# Side-chain changes in a minibinder against a RelE/ParE family toxin

Target sequence: MEETIRELKVSWSSEAEIQYYDILLFWIERTKSEKYSEQIESEVTKIIQTLKDFPRIGAIYQRKGVRRVIVLFHFSVFYRILEEKNEIEIVAFWDNRNDPRKLNL

Starting binder sequence: SPAEEAYNAAIKVIENFIRELEEEEDEGEDSEPIEIIIRIAKRFLKILKKLPPKQAVKVARLALRILRDMARRKAEQAQ

Predicted starting complex, target first:
């Protein structure tokens, strides 16, 4: 299945943005170093660029309309495609080692 | 020491960034995006104050890049 490639806008919900930076700050504080969080940031940046080109590569996750990709083995990027806006919205960023019952999609 | 001076300079830059955002928040109509940036900046300050100066400088560099990117995206969305 081929998709028409168009330059898509990427946005973050407020919840996803907070989750993302909370995880970066958590690892900086725990490791006393920027290195792991820079690695996370780098891989998230790469996957966002991939999603702009290939928005449907993420597997559909449980509920209709939400897709998931995994970065660095442990972090789920949950997103949806807003075709009317030509936009991808990141709706959650999650460390899969956390209790999955706390994930609110 | 040079590391302590770099650390002190970085802290001051982040503190000024927060002050400028707080002034903008008081004037703004939609404060939620600015509130998020301020919250993240304040958490960076808390972490930086607990780190050895050499490591804190490295973390501060990351913090400033992140905070400037956040502010730029919010300014672009306001256009």
């Amino acid at each position: 299945m081929e998709e028409t490639i168009r330059e898509l806008k990427v946005s973050w919900s407020s919840e996803a943005e907070i989750q993302y930076y909370d995880i970066l700050l958590f690892w900086i504080e725990r490791t006393k170093s920027e290195k792991y969080s820079e690695q996370i940031e780098s891989e998230v940046t790469k996957i966002i660029q991939t999603l702009k080109d290939f928005p449907r590569i993420g597997a559909i996750y449980q509920r209709k309309g939400v897709r998931r990709v995994i970065v660095l083995f442990h972090f789920s990027v949950f997103y949806r495609i807003l075709e009317e806006k030509n936009e991808i919205e990141i709706v959650a960023f999650w460390d899969n080692r956390n209790d999955p019952r706390k994930l609110n999609l | 020491s040079p590391a302590e001076e770099a650390y002190n300079a970085a802290i001051k830059v982040i503190e000024n960034f927060i002050r400028e955002l707080e002034e903008e928040e008081d004037e703004g109509e939609d404060s939620e995006p600015i509130e998020i940036i301020i919250r993240i900046a304040k958490r960076f300050l808390k972490i930086l104050k607990k780190l050895p100066p050499k490591q804190a400088v490295k973390v501060a560099r990351l913090a400033l890049r992140i905070l400037r990117d956040m502010a730029r995206r919010k300014a672009e969305q306001a256009q």

The target is a type II toxin-antitoxin system RelE/ParE family toxin from Capnocytophaga leadbetteri. The 79-residue minibinder uses its helices 2 and 3 to cover a mostly helical site. Target I18, Y21, L25 and I28 provide nonpolar surface, flanked by the acidic E17, D22, E29, E34, E38 and E41, while target K32 and S33 lie in a loop.

All structures and binding outcomes here are computational estimates, and none has been measured. Every change is to the binder, and each variant is compared with the baseline, the best design up to that point.

## 1. F44W + V59H

Binder F44, in helix 2, rests against target L25 and I28, and V59, in helix 3, against target I28 and E34. If F44W + V59H is made, binding is likely to be much poorer.

The model finds no reliable placement for the binder, so there are no new contacts to read. A larger ring and a polar imidazole may crowd the surface around target I28, but their effects cannot be separated.

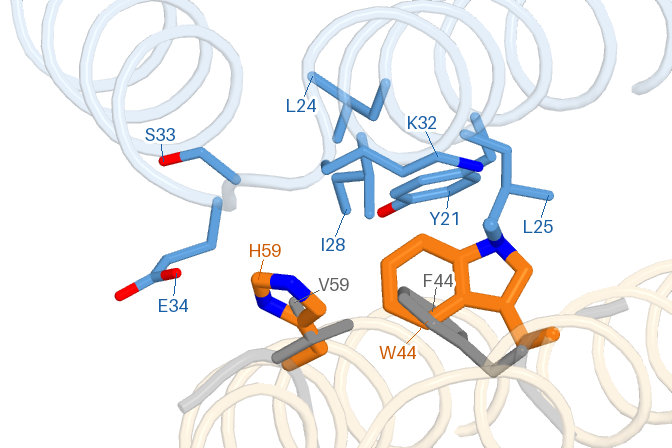
V59H and F44W near target L25, I28 and E34, with old side chains gray, new ones orange and target residues blue. Here and below, any dashes link polar atoms that lie close in one sampled model; the description keeps to bonds found in a majority of the models.

## 2. A60G + K74R

In helix 3, A60 has no steady contact with the target, while K74 forms a salt bridge with target E17. The variant shows essentially no change in predicted affinity.

Neither G60 nor R74 engages the target consistently, which suggests that the salt bridge contributes little. The baseline is unchanged.

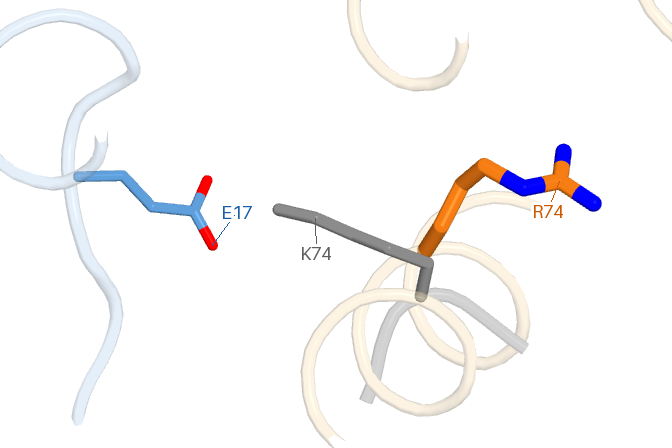
K74R beside target E17.

## 3. I36M + R39K

In helix 2, I36 lies against target S14 and I18, and R39 grazes target I18. Scoring I36M + R39K suggests about the same binding.

M36 covers target E17 and I18, K39 makes no lasting contact, and binder D69 sits near the like charge of target E41. Methionine plausibly preserves the nonpolar cover that isoleucine provides. Neither change is kept.

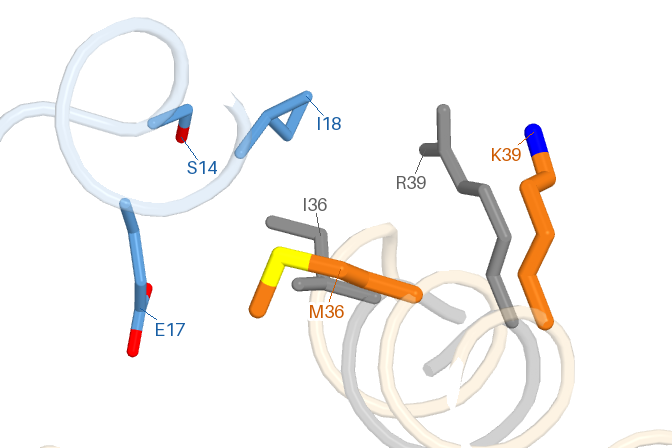
I36M and R39K with target S14, E17 and I18.

## 4. K58S + V59I

Both helix 3 residues touch target E34, and V59 also meets target I28. Our calculations indicate that K58S + V59I favors complex formation, and this variant becomes the baseline.

S58 forms a hydrogen bond to target E34, where lysine only lay alongside it. I59 retains the valine contacts and adds target S33. A short hydrogen-bond donor and slightly fuller packing may suit this edge of the site, although the pairing leaves the credit undivided.

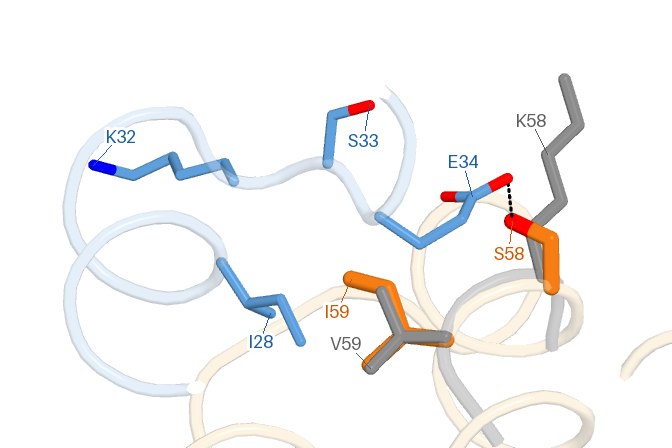
V59I and K58S with target I28, K32, S33 and E34.

## 5. I36K + S58K

I36 covers target S14 and I18, and S58 supplies the hydrogen bond to target E34. In this model, I36K + S58K appears to leave the binder far worse at binding.

K36 touches only target I18, and K58 loses the hydrogen bond. Binder E32 also loses its hydrogen bond to target S14, while R65 gains a salt bridge to target E38. Placing a charge against nonpolar I18 probably adds to any cost of giving up serine.

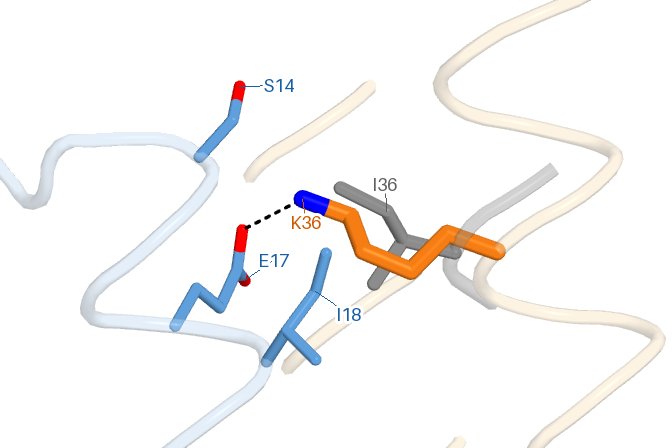
I36K with target S14, E17 and I18.

## 6. R39Y + I66L

In the current baseline, R39 forms a salt bridge with target D22, and I66, in helix 3, contacts target Y21. Computed binding for R39Y + I66L is roughly unaltered.

Y39 lies against D22 and hydrogen-bonds to it, while L66 stays on Y21. Position 39 apparently needs no charge, and leucine seems an adequate substitute for its isomer. The baseline stands.

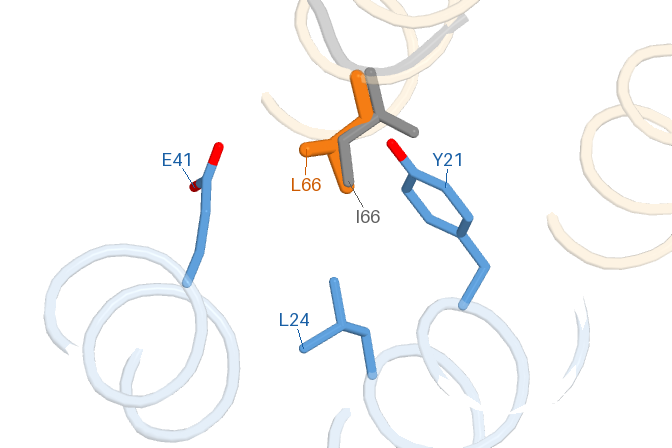
I66L with target Y21, L24 and E41.

## 7. I40M + R43K

In helix 2, I40 sits on target Y21 and L25, while R43 pairs with target D22 and leans on L25. With I40M + R43K, binding is expected to be much poorer.

Both new residues keep the same partners, and the only contact lost is the hydrogen bond from binder E32 to target S14. The contacts do not explain so large a drop. One possibility is that flexible methionine fits the central surface less well than a β-branched side chain.

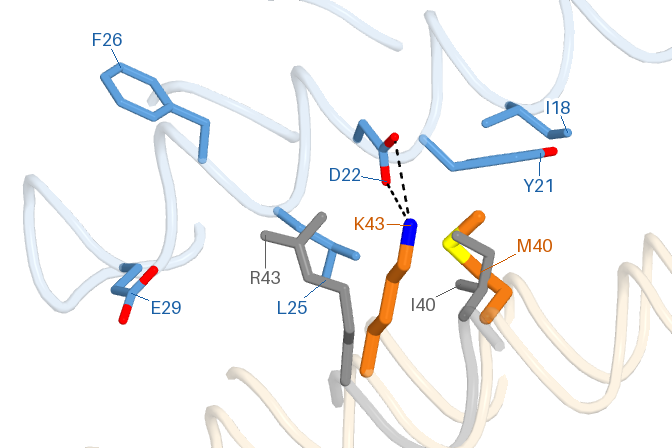
I40M and R43K with target I18, Y21, D22 and L25.

## 8. L51D + R65H

L51, in the loop between helices 2 and 3, rests on target K32, and R65, in helix 3, forms a salt bridge with target E41. This variant shows a large loss in predicted affinity.

D51 makes no steady contact despite the opposite charge of K32, and H65 offers E41 only a hydrogen bond. Binder K50 loses its salt bridge to target E29, S58 touches target E34 without its hydrogen bond, and Q55 meets target S33. The loop may need nonpolar contact with the lysine's carbon chain, though the weaker pairing with E41 could also matter.

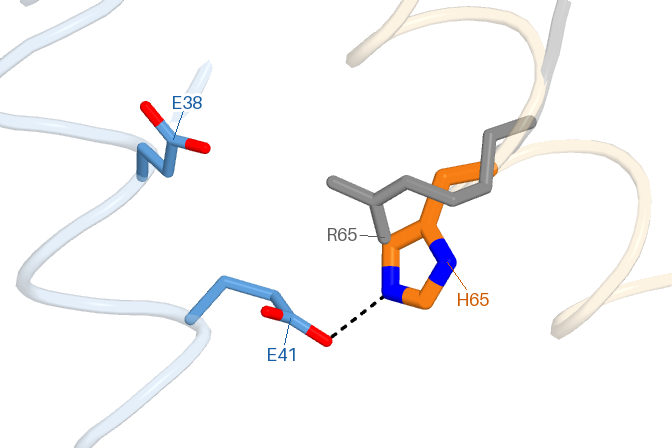
R65H with target E38 and E41.

## 9. L51S + L62N

L51 contacts target K32, and L62, in helix 3, lies across target E34 and E38. Scoring L51S + L62N suggests far poorer binding.

No dependable arrangement of the complex emerges. Both changes replace leucine with a smaller polar residue, so lost nonpolar packing is a likely cause, at either position or both.

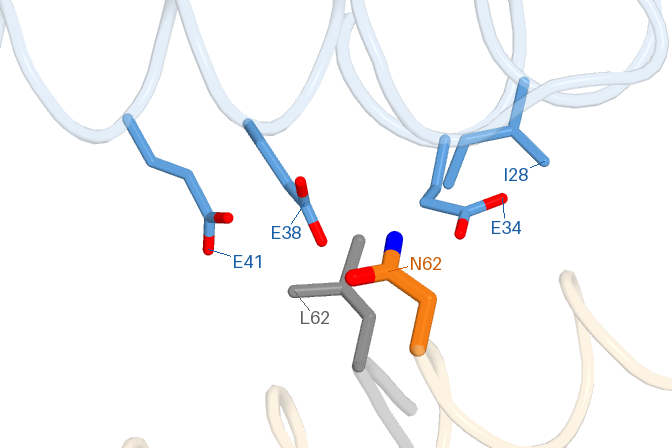
L62N with target I28, E34, E38 and E41.

## 10. I66F + M70I

I66 and M70, a turn apart in helix 3, both touch target Y21. The calculations indicate that I66F + M70I disfavors complex formation.

Both retain Y21, and F66 extends to target L24 and E41. Binder R65, R73 and Q77 pick up target E38, W12 and S11, respectively, but I40 loses target L25. The added bulk may shift the binder, trading central packing for less useful peripheral contacts.

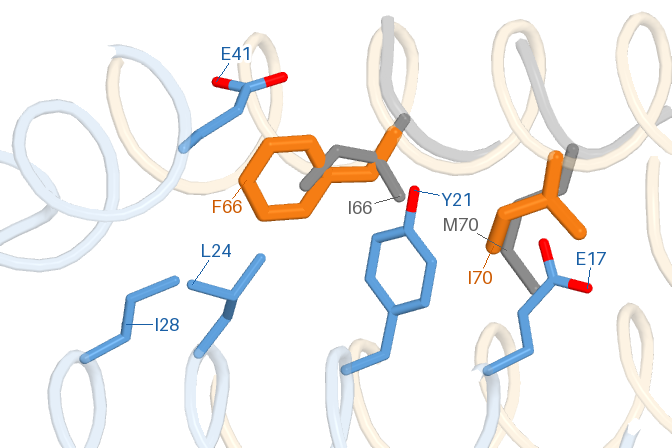
I66F and M70I with target E17, Y21, L24 and E41.

## 11. L62V + M70F

L62 spans target E34 and E38, and M70 rests on target Y21. In this model, L62V + M70F leaves the binder much worse at binding.

V62 keeps its partners, F70 adds target E17, and I66 reaches target E41. Helix 2, however, loses contacts from I40 to target L25 and from I47 and K50 to target E29. A shorter side chain at 62, perhaps together with the ring at 70, may tilt the binder and loosen that helix.

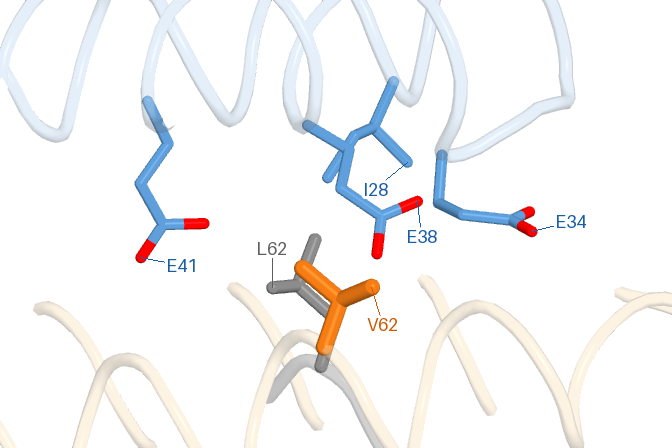
L62V with target I28, E34, E38 and E41.

## 12. S58M + Q77F

S58 hydrogen-bonds to target E34, whereas Q77, near the end of helix 3, has no steady partner. Computed binding for S58M + Q77F is weaker.

M58 only brushes E34, and F77 finds no consistent contact. The missing hydrogen bond is the simplest explanation, although an effect of phenylalanine is not excluded.

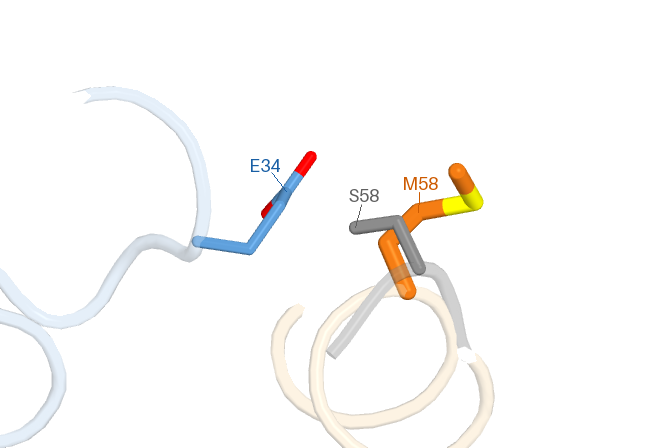
S58M beside target E34.

## 13. R43K + L62F

R43 engages target D22 and L25, and L62 contacts target E34 and E38. If R43K + L62F is made, binding is likely to be better, and both changes enter the baseline.

K43 reproduces the arginine contacts. F62 keeps those of leucine and adds target I28 and S37, while binder I36 gains target E17. The aromatic ring probably fills space that leucine leaves open. Since R43K is compatible with a predicted gain here, suspicion in variant 7 falls mainly on I40M.

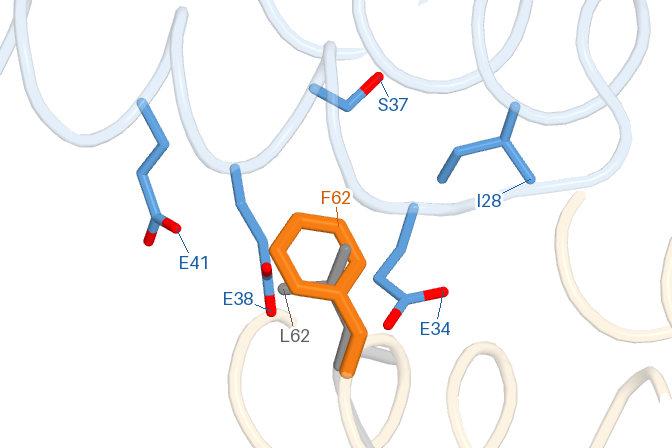
L62F with target I28, E34, S37 and E38.

## 14. I40V + I59V

I40 touches target Y21 and L25, and I59 touches target I28, S33 and E34. The variant shows no appreciable change in predicted affinity and is not adopted.

V40 loses L25 and V59 loses E34, yet both remain β-branched and nonpolar, which may be sufficient with F62 present. The result suggests that serine may matter more than isoleucine in variant 4, and that losing the L25 contact does not by itself explain variants 10 and 11.

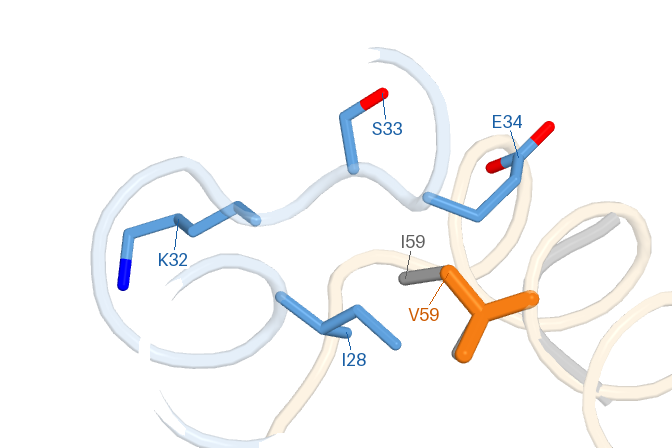
I59V with target I28, K32, S33 and E34.

## 15. R39N + M70F

R39 pairs with target D22, and M70 lies against target Y21. Scoring R39N + M70F suggests essentially unchanged binding, so the baseline remains.

N39 has no steady partner, and F70 contacts target E17 and Y21. Binder R73 and Q77 reach target W12 and S11, including a hydrogen bond from Q77 to the W12 backbone, while I36 loses E17. The tolerance of M70F points toward L62V as the problem in variant 11, though the baselines differ.

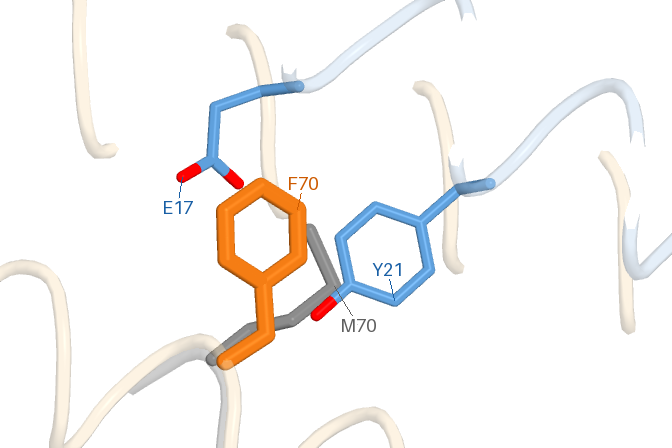
M70F with target E17 and Y21.

## 16. F44Y + F62M

F44 contacts target L25 and I28, and F62 contacts target I28, E34, S37 and E38. Our calculations indicate that F44Y + F62M strongly disfavors complex formation.

Both new side chains lose I28 while keeping their other partners. The salt bridges from binder R39 to target D22 and K50 to target E29 disappear, although Q55 gains a hydrogen bond to the target K32 backbone. Uncovering I28 is a plausible cause, and the tyrosine hydroxyl may be poorly suited to this nonpolar patch.

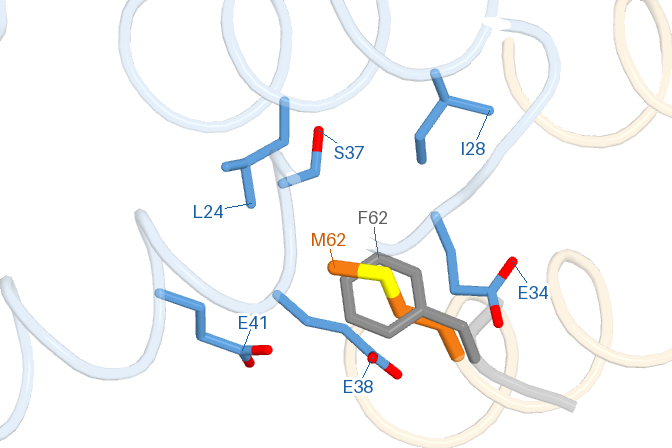
F62M with target I28, E34, S37 and E38.

## 17. I36F + L51V

I36 lies on target S14, E17 and I18, and L51 on target K32. In this model, I36F + L51V appears to leave the binder no better or worse at binding.

F36 exchanges S14 for target Y21, and V51 retains K32. Binder E32 and R39 lose their polar links to target S14 and D22. Both changed positions seem to accept different sizes provided they stay nonpolar. Neither change is carried forward.

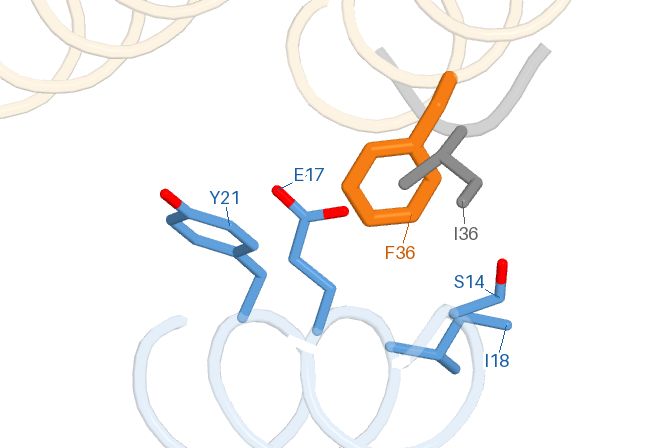
I36F with target S14, E17, I18 and Y21.

## 18. E32R + K50Y

At opposite ends of helix 2, E32 hydrogen-bonds to target S14 and K50 forms a salt bridge with target E29. Computed binding for E32R + K50Y is about the same, and the baseline holds.

R32 only skims target S14 and I18, and Y50 has no stable contact. Both polar links seem dispensable, so their disappearance in earlier variants is more likely a symptom of poor fit than its cause.

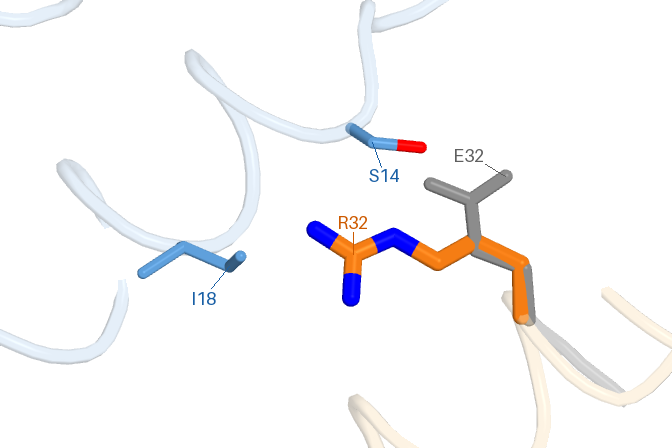
E32R with target S14 and I18.

## 19. E23K + K43R

Binder E23, in helix 1, makes no steady target contact, while K43 engages target D22 and L25. With E23K + K43R, binding is expected to be comparable, and the variant is not adopted.

K23 likewise has no partner, and R43 keeps the salt bridge and the L25 contact. Lysine and arginine appear interchangeable here, making L62F the likely source of the predicted gain in variant 13.

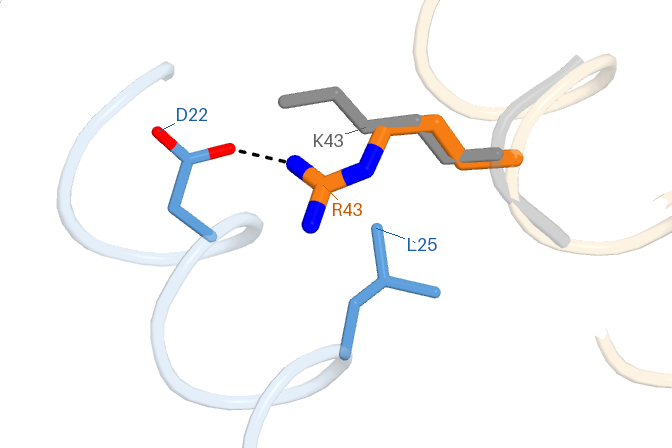
K43R with target D22 and L25.

## Final design and what the target favors

The best design is variant 13, which carries R43K + K58S + V59I + L62F. It has a confidently modelled interface and is predicted to bind far better than the starting design.

Final binder sequence: SPAEEAYNAAIKVIENFIRELEEEEDEGEDSEPIEIIIRIAKKFLKILKKLPPKQAVSIARFALRILRDMARRKAEQAQ

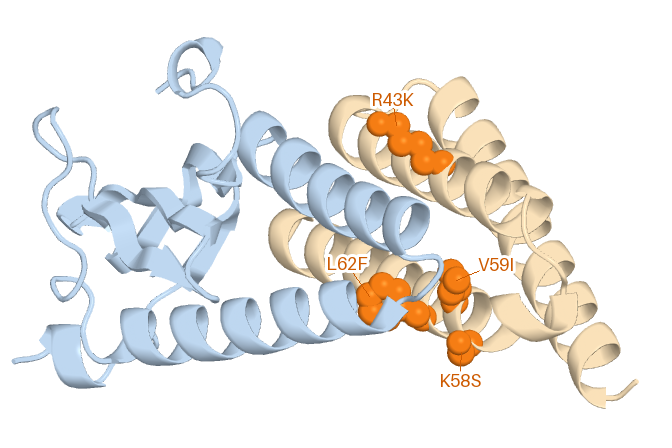
The final complex, with the target pale blue, the binder pale orange and side chains that differ from the start as orange spheres.

The predictions favor close nonpolar packing over target Y21, L25 and I28. On the binder, this means phenylalanine at 44 and 62, with isoleucine or valine at 40 and 59. They also favor nonpolar residues at 36 and 51, isoleucine or leucine at 66, and methionine or phenylalanine at 70.

Among polar positions, the predictions favor serine at 58, hydrogen-bonded to target E34. Either lysine or arginine at 43 serves target D22, and arginine at 65 is worth retaining opposite target E41. The polar links from binder positions 32, 39, 50 and 74 appear replaceable.

The changes to avoid, mostly inferred from paired variants, are polar or charged residues at 36, 51, 59 and 62, valine or methionine at 62, methionine at 40, tryptophan or tyrosine at 44, long side chains at 58, and the combination I66F + M70I. Added peripheral contacts bring no evident predicted benefit, and the models favor a snug fit at the center of the site.